Side-chain changes in a minibinder against a tautomerase cis-CaaD-like protein

The target was a tautomerase cis-CaaD-like domain-containing protein from Pseudomonadota. Its binding site was a mostly helical surface with adjoining loop residues, and the binder was a 64-residue minibinder. All structures and binding outcomes described here were predicted by computer, and none was measured.

Target sequence: MPTYVVTAAAGRLSQLQKAAIAETITRIHNQVTAAPTYFAQVIFKAIAPDDWFMGGAPLGHESLFVHGHIRAGRSAVDRKKLVTQLASELAKAASMETRSIWVYIAELPSRAMIEFGHVLPEPGDEPAWTDSLPAEDRSWMQKIGKRS

Starting binder sequence: NLSLEYGRAFSKIFRDYLHEYKDNEDKYSKAERKKMRRELKDFVRMLLKNGVTLDDELLAVRNL

In silico complex, binder last:
């Protein structure tokens, strides 16, 4: 049940690279957290190259910024594993050096998140939560999951 | 490099894009198709660099 926003310079990522990055994020999040893959949202944002600065100067090299919002309750080991695996594997998927990859993960209480019109369950409660949903909402979510 | 699971997923993504390129020639301008060929070539090189095993169809992309 995460959302990740991936920012790169306009034109830097091909549609093929975007698909590879979204697949990579989805699989790593599932592998580290055991969260169902059909809830991983990945949004791509293009930024004008002249709008990116570091140390008060224009960014002198390419970069990829990944900002994730995840449910709180993960261990420090899992958070570190998530950040380090994302940086390493996204460098490959984007054809960038690892030093160009920035990964920030922010945690939110599940009660502060709504997805599909419903407040999110605590990590591990997804099956019971899914079973408690209105049938139409559950069917819609299952349809999305089958597509992944 | 990449795990077998990731290699299969990347190969599927790659093949889907290749078929979009091959099967939809009239959808794209000459310049767009040239860009798509470059992107396909760069991606096959990335997969090979990371140890992904590719079938003959995907390997042939190196020569587009």
């Amino acid at each position: 049940m995460p959302t990740y926003v991936v920012t790169a310079a306009a034109g830097r990522l091909s549609q093929l690279q975007k698909a590879a990055i979204a697949e990579t994020i989805t699989r790593i999040h599932n592998q580290v957290t055991a969260a169902p893959t059909y809830f991983a949202q990945v949004i791509f944002k293009a930024i004008a190259p002249d709008d990116w600065f570091m140390g008060g100067a224009p960014l002198g090299h390419e970069s990829l910024f990944v900002h994730g919002h995840i449910r709180a309750g993960r261990s420090a080991v899992d958070r570190k594993k998530l950040v380090t695996q994302l940086a390493s594997e996204l460098a490959k998927a984007a054809s960038m050096e690892t030093r160009s990859i920035w990964v920030y993960i922010a945690e939110l209480p599940s009660r502060a998140m709504i997805e599909f019109g419903h407040v999110l369950p605590e990590p591990g409660d997804e099956p019971a939560w899914t079973d408690s949903l209105p049938a139409e909402d559950r069917s819609w979510m299952q349809k999305i999951g089958k597509r992944s | 490099n990449l795990s077998l699971e990731y290699g299969r997923a990347f190969s599927k993504i790659f093949r889907d894009y290749l078929h979009e390129y091959k099967d939809n020639e009239d959808k794209y301008s000459k310049a767009e198709r040239k860009k798509m060929r470059r992107e396909l070539k760069d991606f096959v090189r990335m997969l090979l660099k990371n140890g992904v095993t590719l079938d003959d169809e995907l390997l042939a992309v190196r020569n587009l």

The starting binder met the site through helix 1 (E5, Y6, A9, F10, I13 and Y17) and helix 2 (E39, F43, M46 and N50). Every change was made in the binder, and each mutant was built from and compared with the best design up to that point, called the reference.

The first mutant combined F10I and M46W. Binder F10 had rested on target A20, and M46 on target K92. Once both changes were in the sequence, predicted affinity was lower, and neither was kept. The mutant could not be placed reliably on the target. Isoleucine may have lacked the reach of the ring, or tryptophan may have been too bulky, but the two effects were not separated.

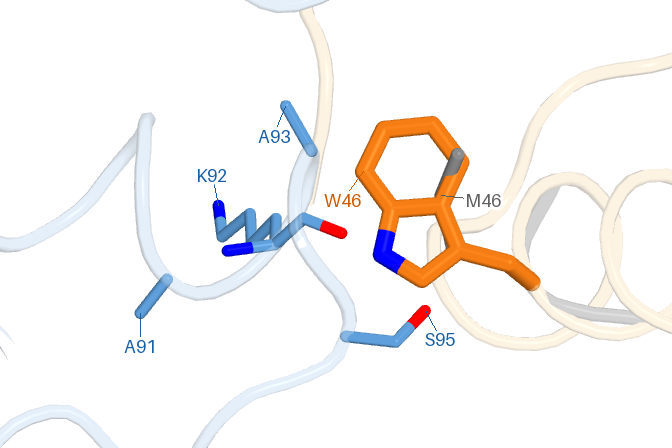
M46W overlaid on the reference pose near target A91, K92, A93 and S95, with the old side chain gray, the new one orange and target residues blue. Only one of the repeated predictions is pictured each time, with dashes for its possible hydrogen bonds; the text goes by what most predictions agree on, which may be fewer bonds.

Y17W and F43W enlarged two aromatic residues that both lay against target L16, with F43 also reaching target A20. In predicted binding, the advantage went to the reference. No dependable pose emerged, though two larger rings could plausibly have crowded the same leucine.

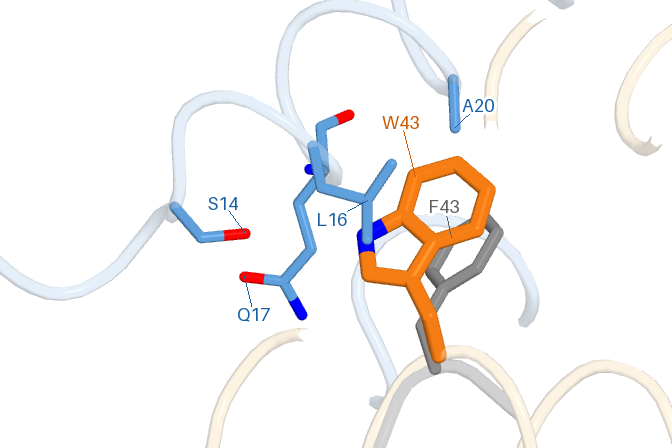
F43W overlaid on the reference pose near target S14, L16, Q17 and A20.

A9S and F43Y each added a hydroxyl, where A9 had touched target E23 and F43 had covered target L16 and A20. The pair was judged a loss for predicted binding and was dropped. Its contacts were uncertain. One possible cost was burying a polar group without a hydrogen-bond partner.

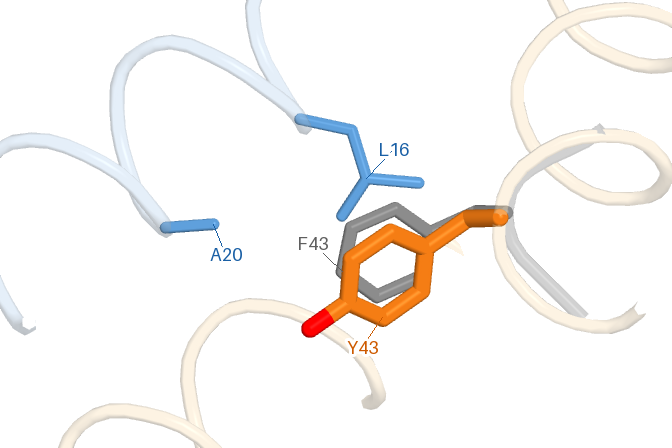
F43Y overlaid on the reference pose beside target L16 and A20.

L4A and F10Y altered helix 1, where L4 had no persistent target contact and F10 lay on target A20. On the target, the pair was a probable large improvement, and this mutant became the reference. Y10 retained the contact with target A20, reached target A93 and formed a hydrogen bond to target T24. Elsewhere, binder L40 settled against target L16, while Y6 lost its contact with target I28. A ring that kept its nonpolar packing while giving its hydroxyl a partner was the likeliest explanation, although a contribution from L4A could not be excluded.

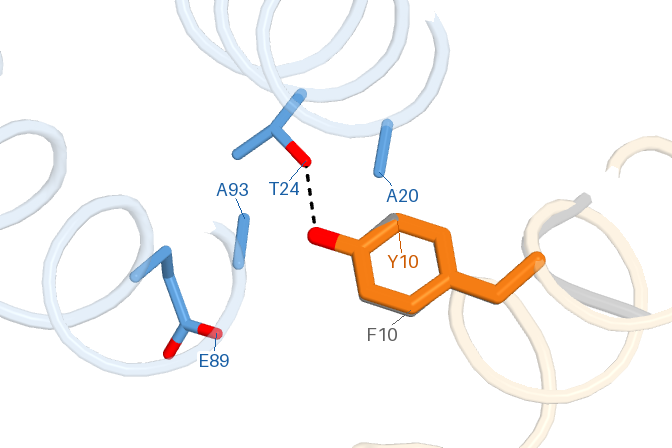
F10Y with target A20, T24, E89 and A93.

A9S and F43Y were then applied to the new reference, again replacing the alanine beside target E23 and the phenylalanine over target L16 and A20. Relative to the reference, they made the modelled interaction much weaker. The binding geometry was again unresolved, and the changes at binder positions 4 and 10 had evidently not made this pair tolerable.

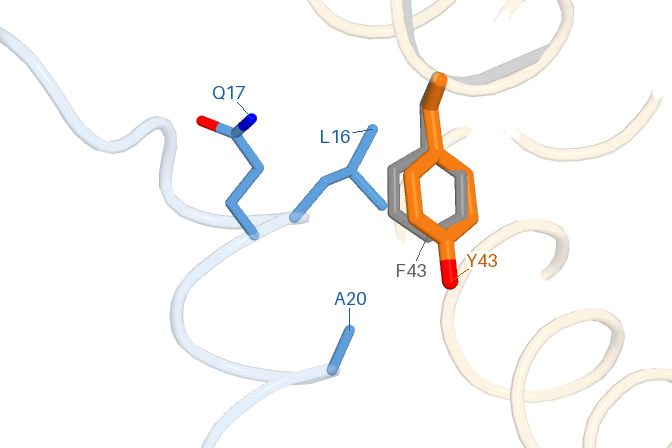
F43Y overlaid on the reference pose near target L16, Q17 and A20.

L2I changed a residue in the binder's N-terminal loop that leaned on target K92. With isoleucine in the sequence, predicted affinity was lower, so leucine stayed. I2 still touched target K92, and binder Y6 gained a hydrogen bond to target Q31, but L40 lost its hold on target L16. Branching closer to the backbone may have shifted the binder, though the local contacts did not explain the result.

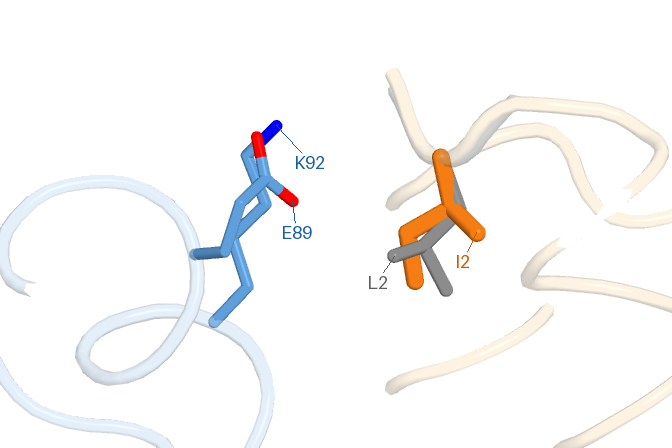
L2I with target E89 and K92.

F14N put a small amide in place of a helix 1 ring that lay against target L16. The comparison of predicted binding favored the reference by a wide margin. The asparagine could not be positioned with confidence. It probably covered the leucine poorly, and its low helix propensity may have added to the cost.

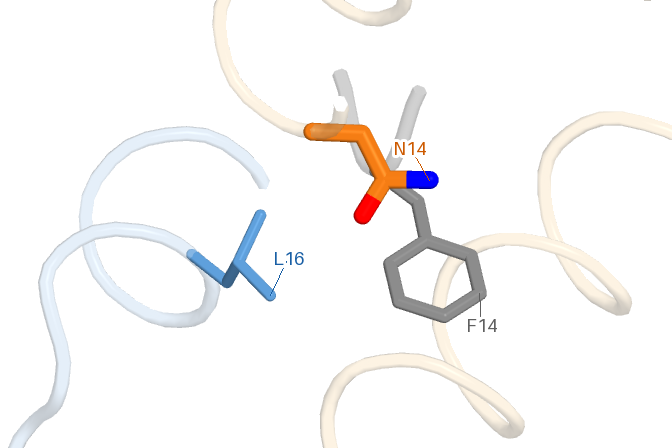
F14N beside target L16.

L2D and Y6S replaced the binder residues resting on target K92 and R27, respectively. Together they were judged a large loss for predicted binding. S6 formed a hydrogen bond to target R27, but D2 made no lasting contact. The backbone hydrogen bond between binder N1 and target K92 also disappeared, as did the salt bridge between binder E5 and target R27. Despite its complementary charge, aspartate may have been less useful than a leucine lying along the lysine's hydrocarbon stem, although L2D was not tested alone.

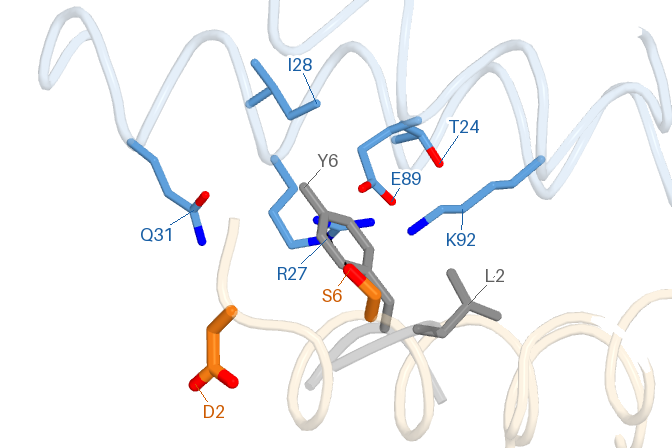
Y6S and L2D with target residues including R27, Q31, E89 and K92.

E39V and L40R altered neighbors on helix 2 that had touched target S14 and L16, respectively. On the target, they were a probable severe impairment and were discarded. No trustworthy pose was obtained. A charged arginine would be a poor partner for the target leucine, and valine is shorter than glutamate and less suited to a helix, so either change could have been responsible.

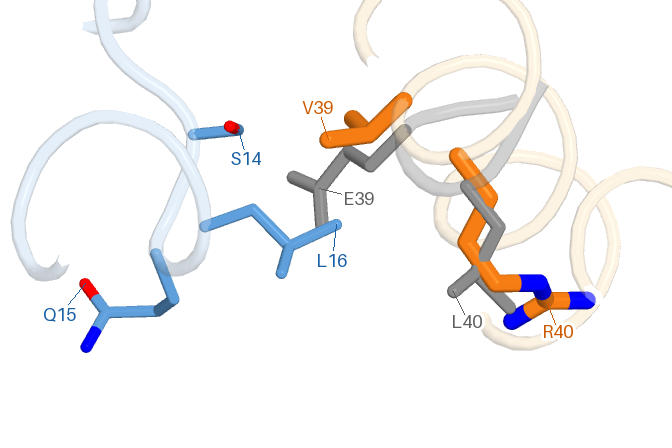
E39V and L40R overlaid on the reference pose near target S14, Q15 and L16.

I13W and M46Y introduced two large rings. Binder I13 had sat against target A19 and E23, while M46 only grazed target K92 and S95 in this reference. The pair made the predicted interaction much weaker than that of the reference. The new contacts could not be established, but tryptophan may have been too large for a place where helix 1 ran close to the target.

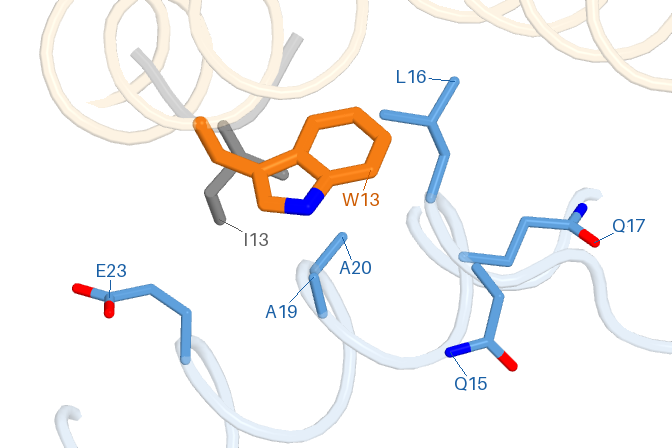
I13W overlaid on the reference pose near target residues including L16, A19, A20 and E23.

Y6A removed a ring that had lain against target R27. Once alanine was in the sequence, predicted affinity was higher, and the change was carried forward. A6 only brushed target R27 and E89. Binder L2 gained a contact with target E89, while E5 lost its salt bridge to target R27. The smaller side chain may have let the binder's N-terminal end settle more comfortably. The result also suggested that losing the ring and the salt bridge was not in itself what had harmed the mutant carrying L2D and Y6S.

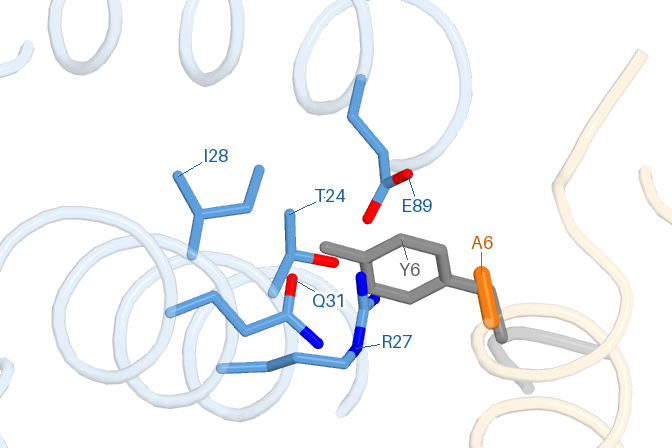
Y6A with target T24, R27, I28, Q31 and E89.

F14L and L40M exchanged two nonpolar residues, one on each helix, that both contacted target L16. In predicted binding, the advantage went to the mutant, which became the reference. L14 and M40 both still lay against that leucine, so the gain was not explained by any new partner. Flexible aliphatic chains may have fitted around it better, but neither change could be credited separately.

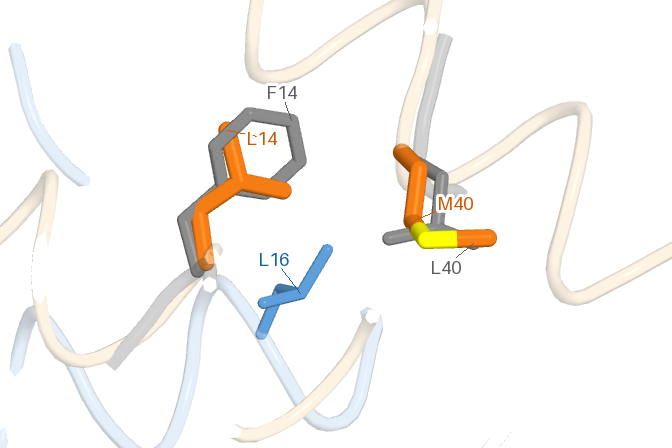
F14L and L40M beside target L16.

E5D and Y10S shortened two helix 1 side chains. E5 had lain along target R27 and hydrogen-bonded to target Q31, while Y10 had engaged target A20, A93 and T24. The pair was read as a loss for predicted binding and was not retained. D5 kept the hydrogen bond to target Q31 but no longer rested on the arginine, and S10 had no stable contact. Both replacements were probably too short, with the serine hydroxyl unable to stand in for that of tyrosine.

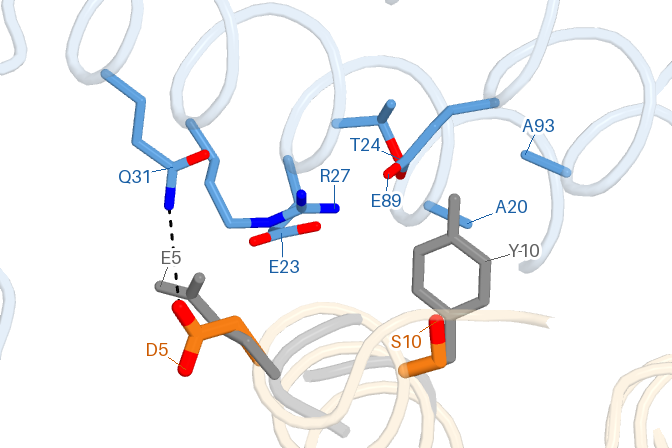
Y10S and E5D with target residues including A20, T24, R27, Q31 and A93.

E39R and N50R placed arginines on helix 2, where E39 had touched target S14 and N50 had touched target K92. The probable effect on binding to the target was a large impairment, and the reference stood. The mutant's placement was uncertain. Repulsion between binder R50 and target K92 was one plausible cause, and the charge reversal at position 39 was another.

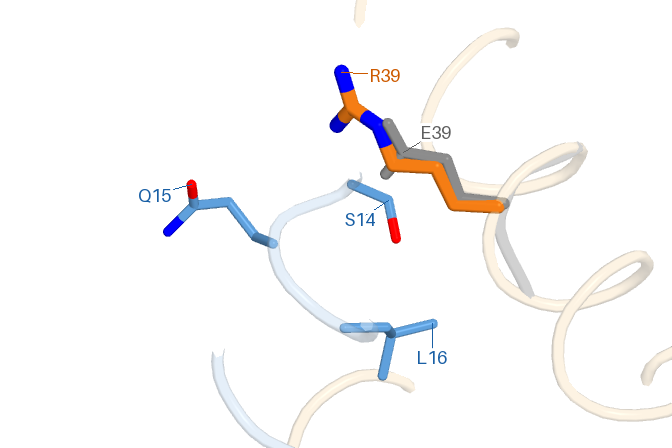
E39R overlaid on the reference pose near target S14, Q15 and L16.

Y17F removed the hydroxyl from a ring that rested on target L16. Relative to the reference, it made the predicted interaction neither appreciably stronger nor weaker, and tyrosine was retained. F17 made the same contact, which suggested that the hydroxyl contributed little at this position.

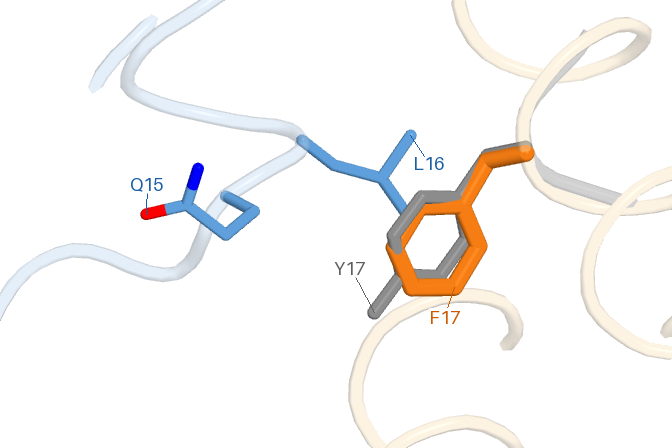
Y17F with target Q15 and L16.

Y10K and I13K put lysines in the middle of the helix 1 binding face. Y10 had contacted target A20, T24 and A93, and I13 had contacted target A19, A20 and E23. With both lysines present, predicted affinity was far lower. No reliable structure of the complex was obtained. Burying charges against the target's alanines probably cost more than any attraction to its nearby glutamate could repay.

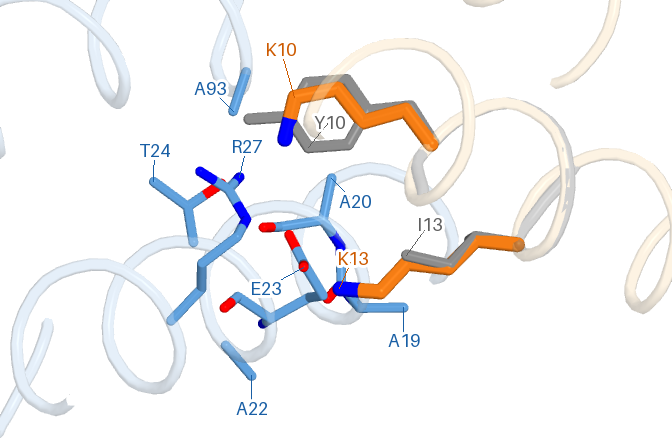
Y10K and I13K overlaid on the reference pose near target residues including A19, A20, E23, T24 and A93.

F43Y was next made on its own, at the ring covering target L16 and A20. In predicted binding, the reference held a large advantage. Y43 kept both contacts without gaining a hydrogen bond to the target, and binder M46 lost its contact with target K92. An unpaired hydroxyl in a nonpolar setting may have disturbed the seating of helix 2. This change could therefore have accounted for both earlier losses with A9S, leaving the effect of that serine unknown.

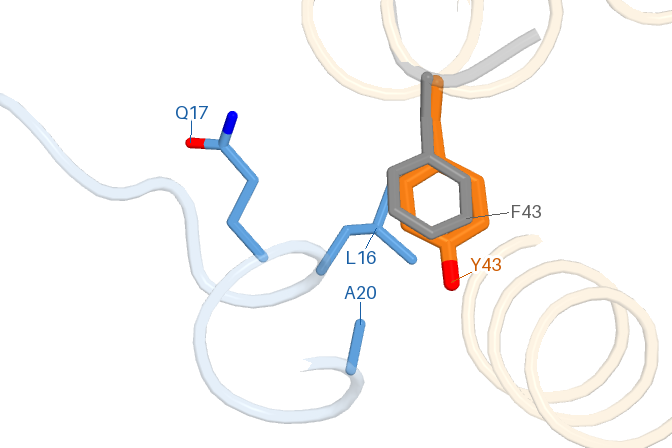
F43Y with target L16, Q17 and A20.

Y10R and L14K introduced positive charges where Y10 had met target A20, T24 and A93 and L14 had met target L16. They were judged a large loss for predicted binding and were set aside. The new contacts could not be assigned, but the result was consistent with a penalty for placing charged groups on nonpolar parts of the site.

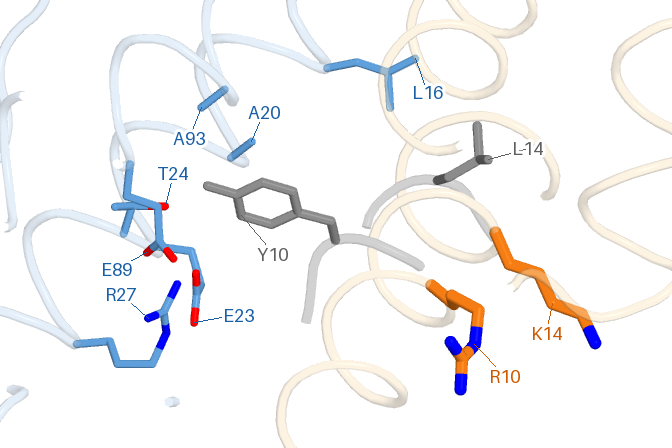
Y10R and L14K overlaid on the reference pose near target residues including L16, A20, T24 and A93.

The best design overall was the reference established with F14L and L40M, which also carried L4A, Y6A and F10Y. It was predicted to bind far better than the starting binder, and its interface was modelled with confidence.

Final binder sequence: NLSAEAGRAYSKILRDYLHEYKDNEDKYSKAERKKMRREMKDFVRMLLKNGVTLDDELLAVRNL

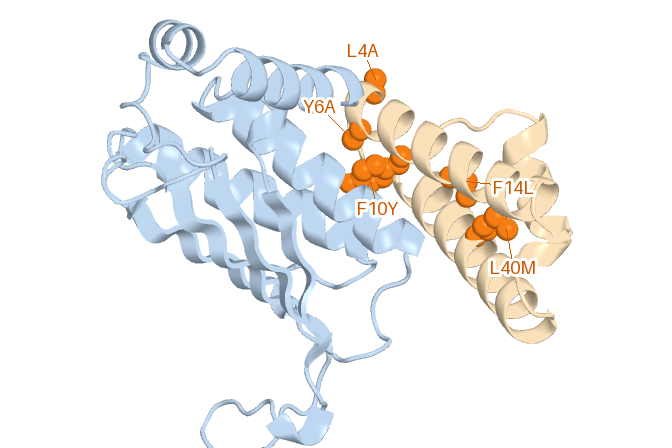
The whole final complex, with the target pale blue, the binder pale orange and the side chains that differ from the start shown as orange spheres.

Taken together, the predictions favored a binder that covered target L16, A19 and A20 with nonpolar side chains. Binder L14, Y17, M40 and F43 surrounded the leucine, and I13 lay across the two alanines. Position 17 accepted tyrosine or phenylalanine, whereas position 43 strongly preferred phenylalanine. At position 10 the favored designs carried tyrosine, which spanned target A20 and A93 and hydrogen-bonded to target T24. A ring hydroxyl thus appeared useful only where the target offered it a partner.

Around this core, the predictions favored alanine over tyrosine at binder position 6 and leucine at position 2, against target E89 and K92. Binder N1, M46 and N50 also met target K92, while E5 engaged target R27 and Q31, A9 touched target E23, and E39 touched target S14, although the individual value of these contacts was not isolated. The clearest changes to avoid for predicted binding were F43Y and F14N, followed by L2I. On the less direct evidence of paired changes, the predictions also disfavored positive charges at positions 10, 13, 14, 39, 40 and 50, tryptophan at positions 13, 17, 43 and 46, and short polar side chains at positions 2 and 10.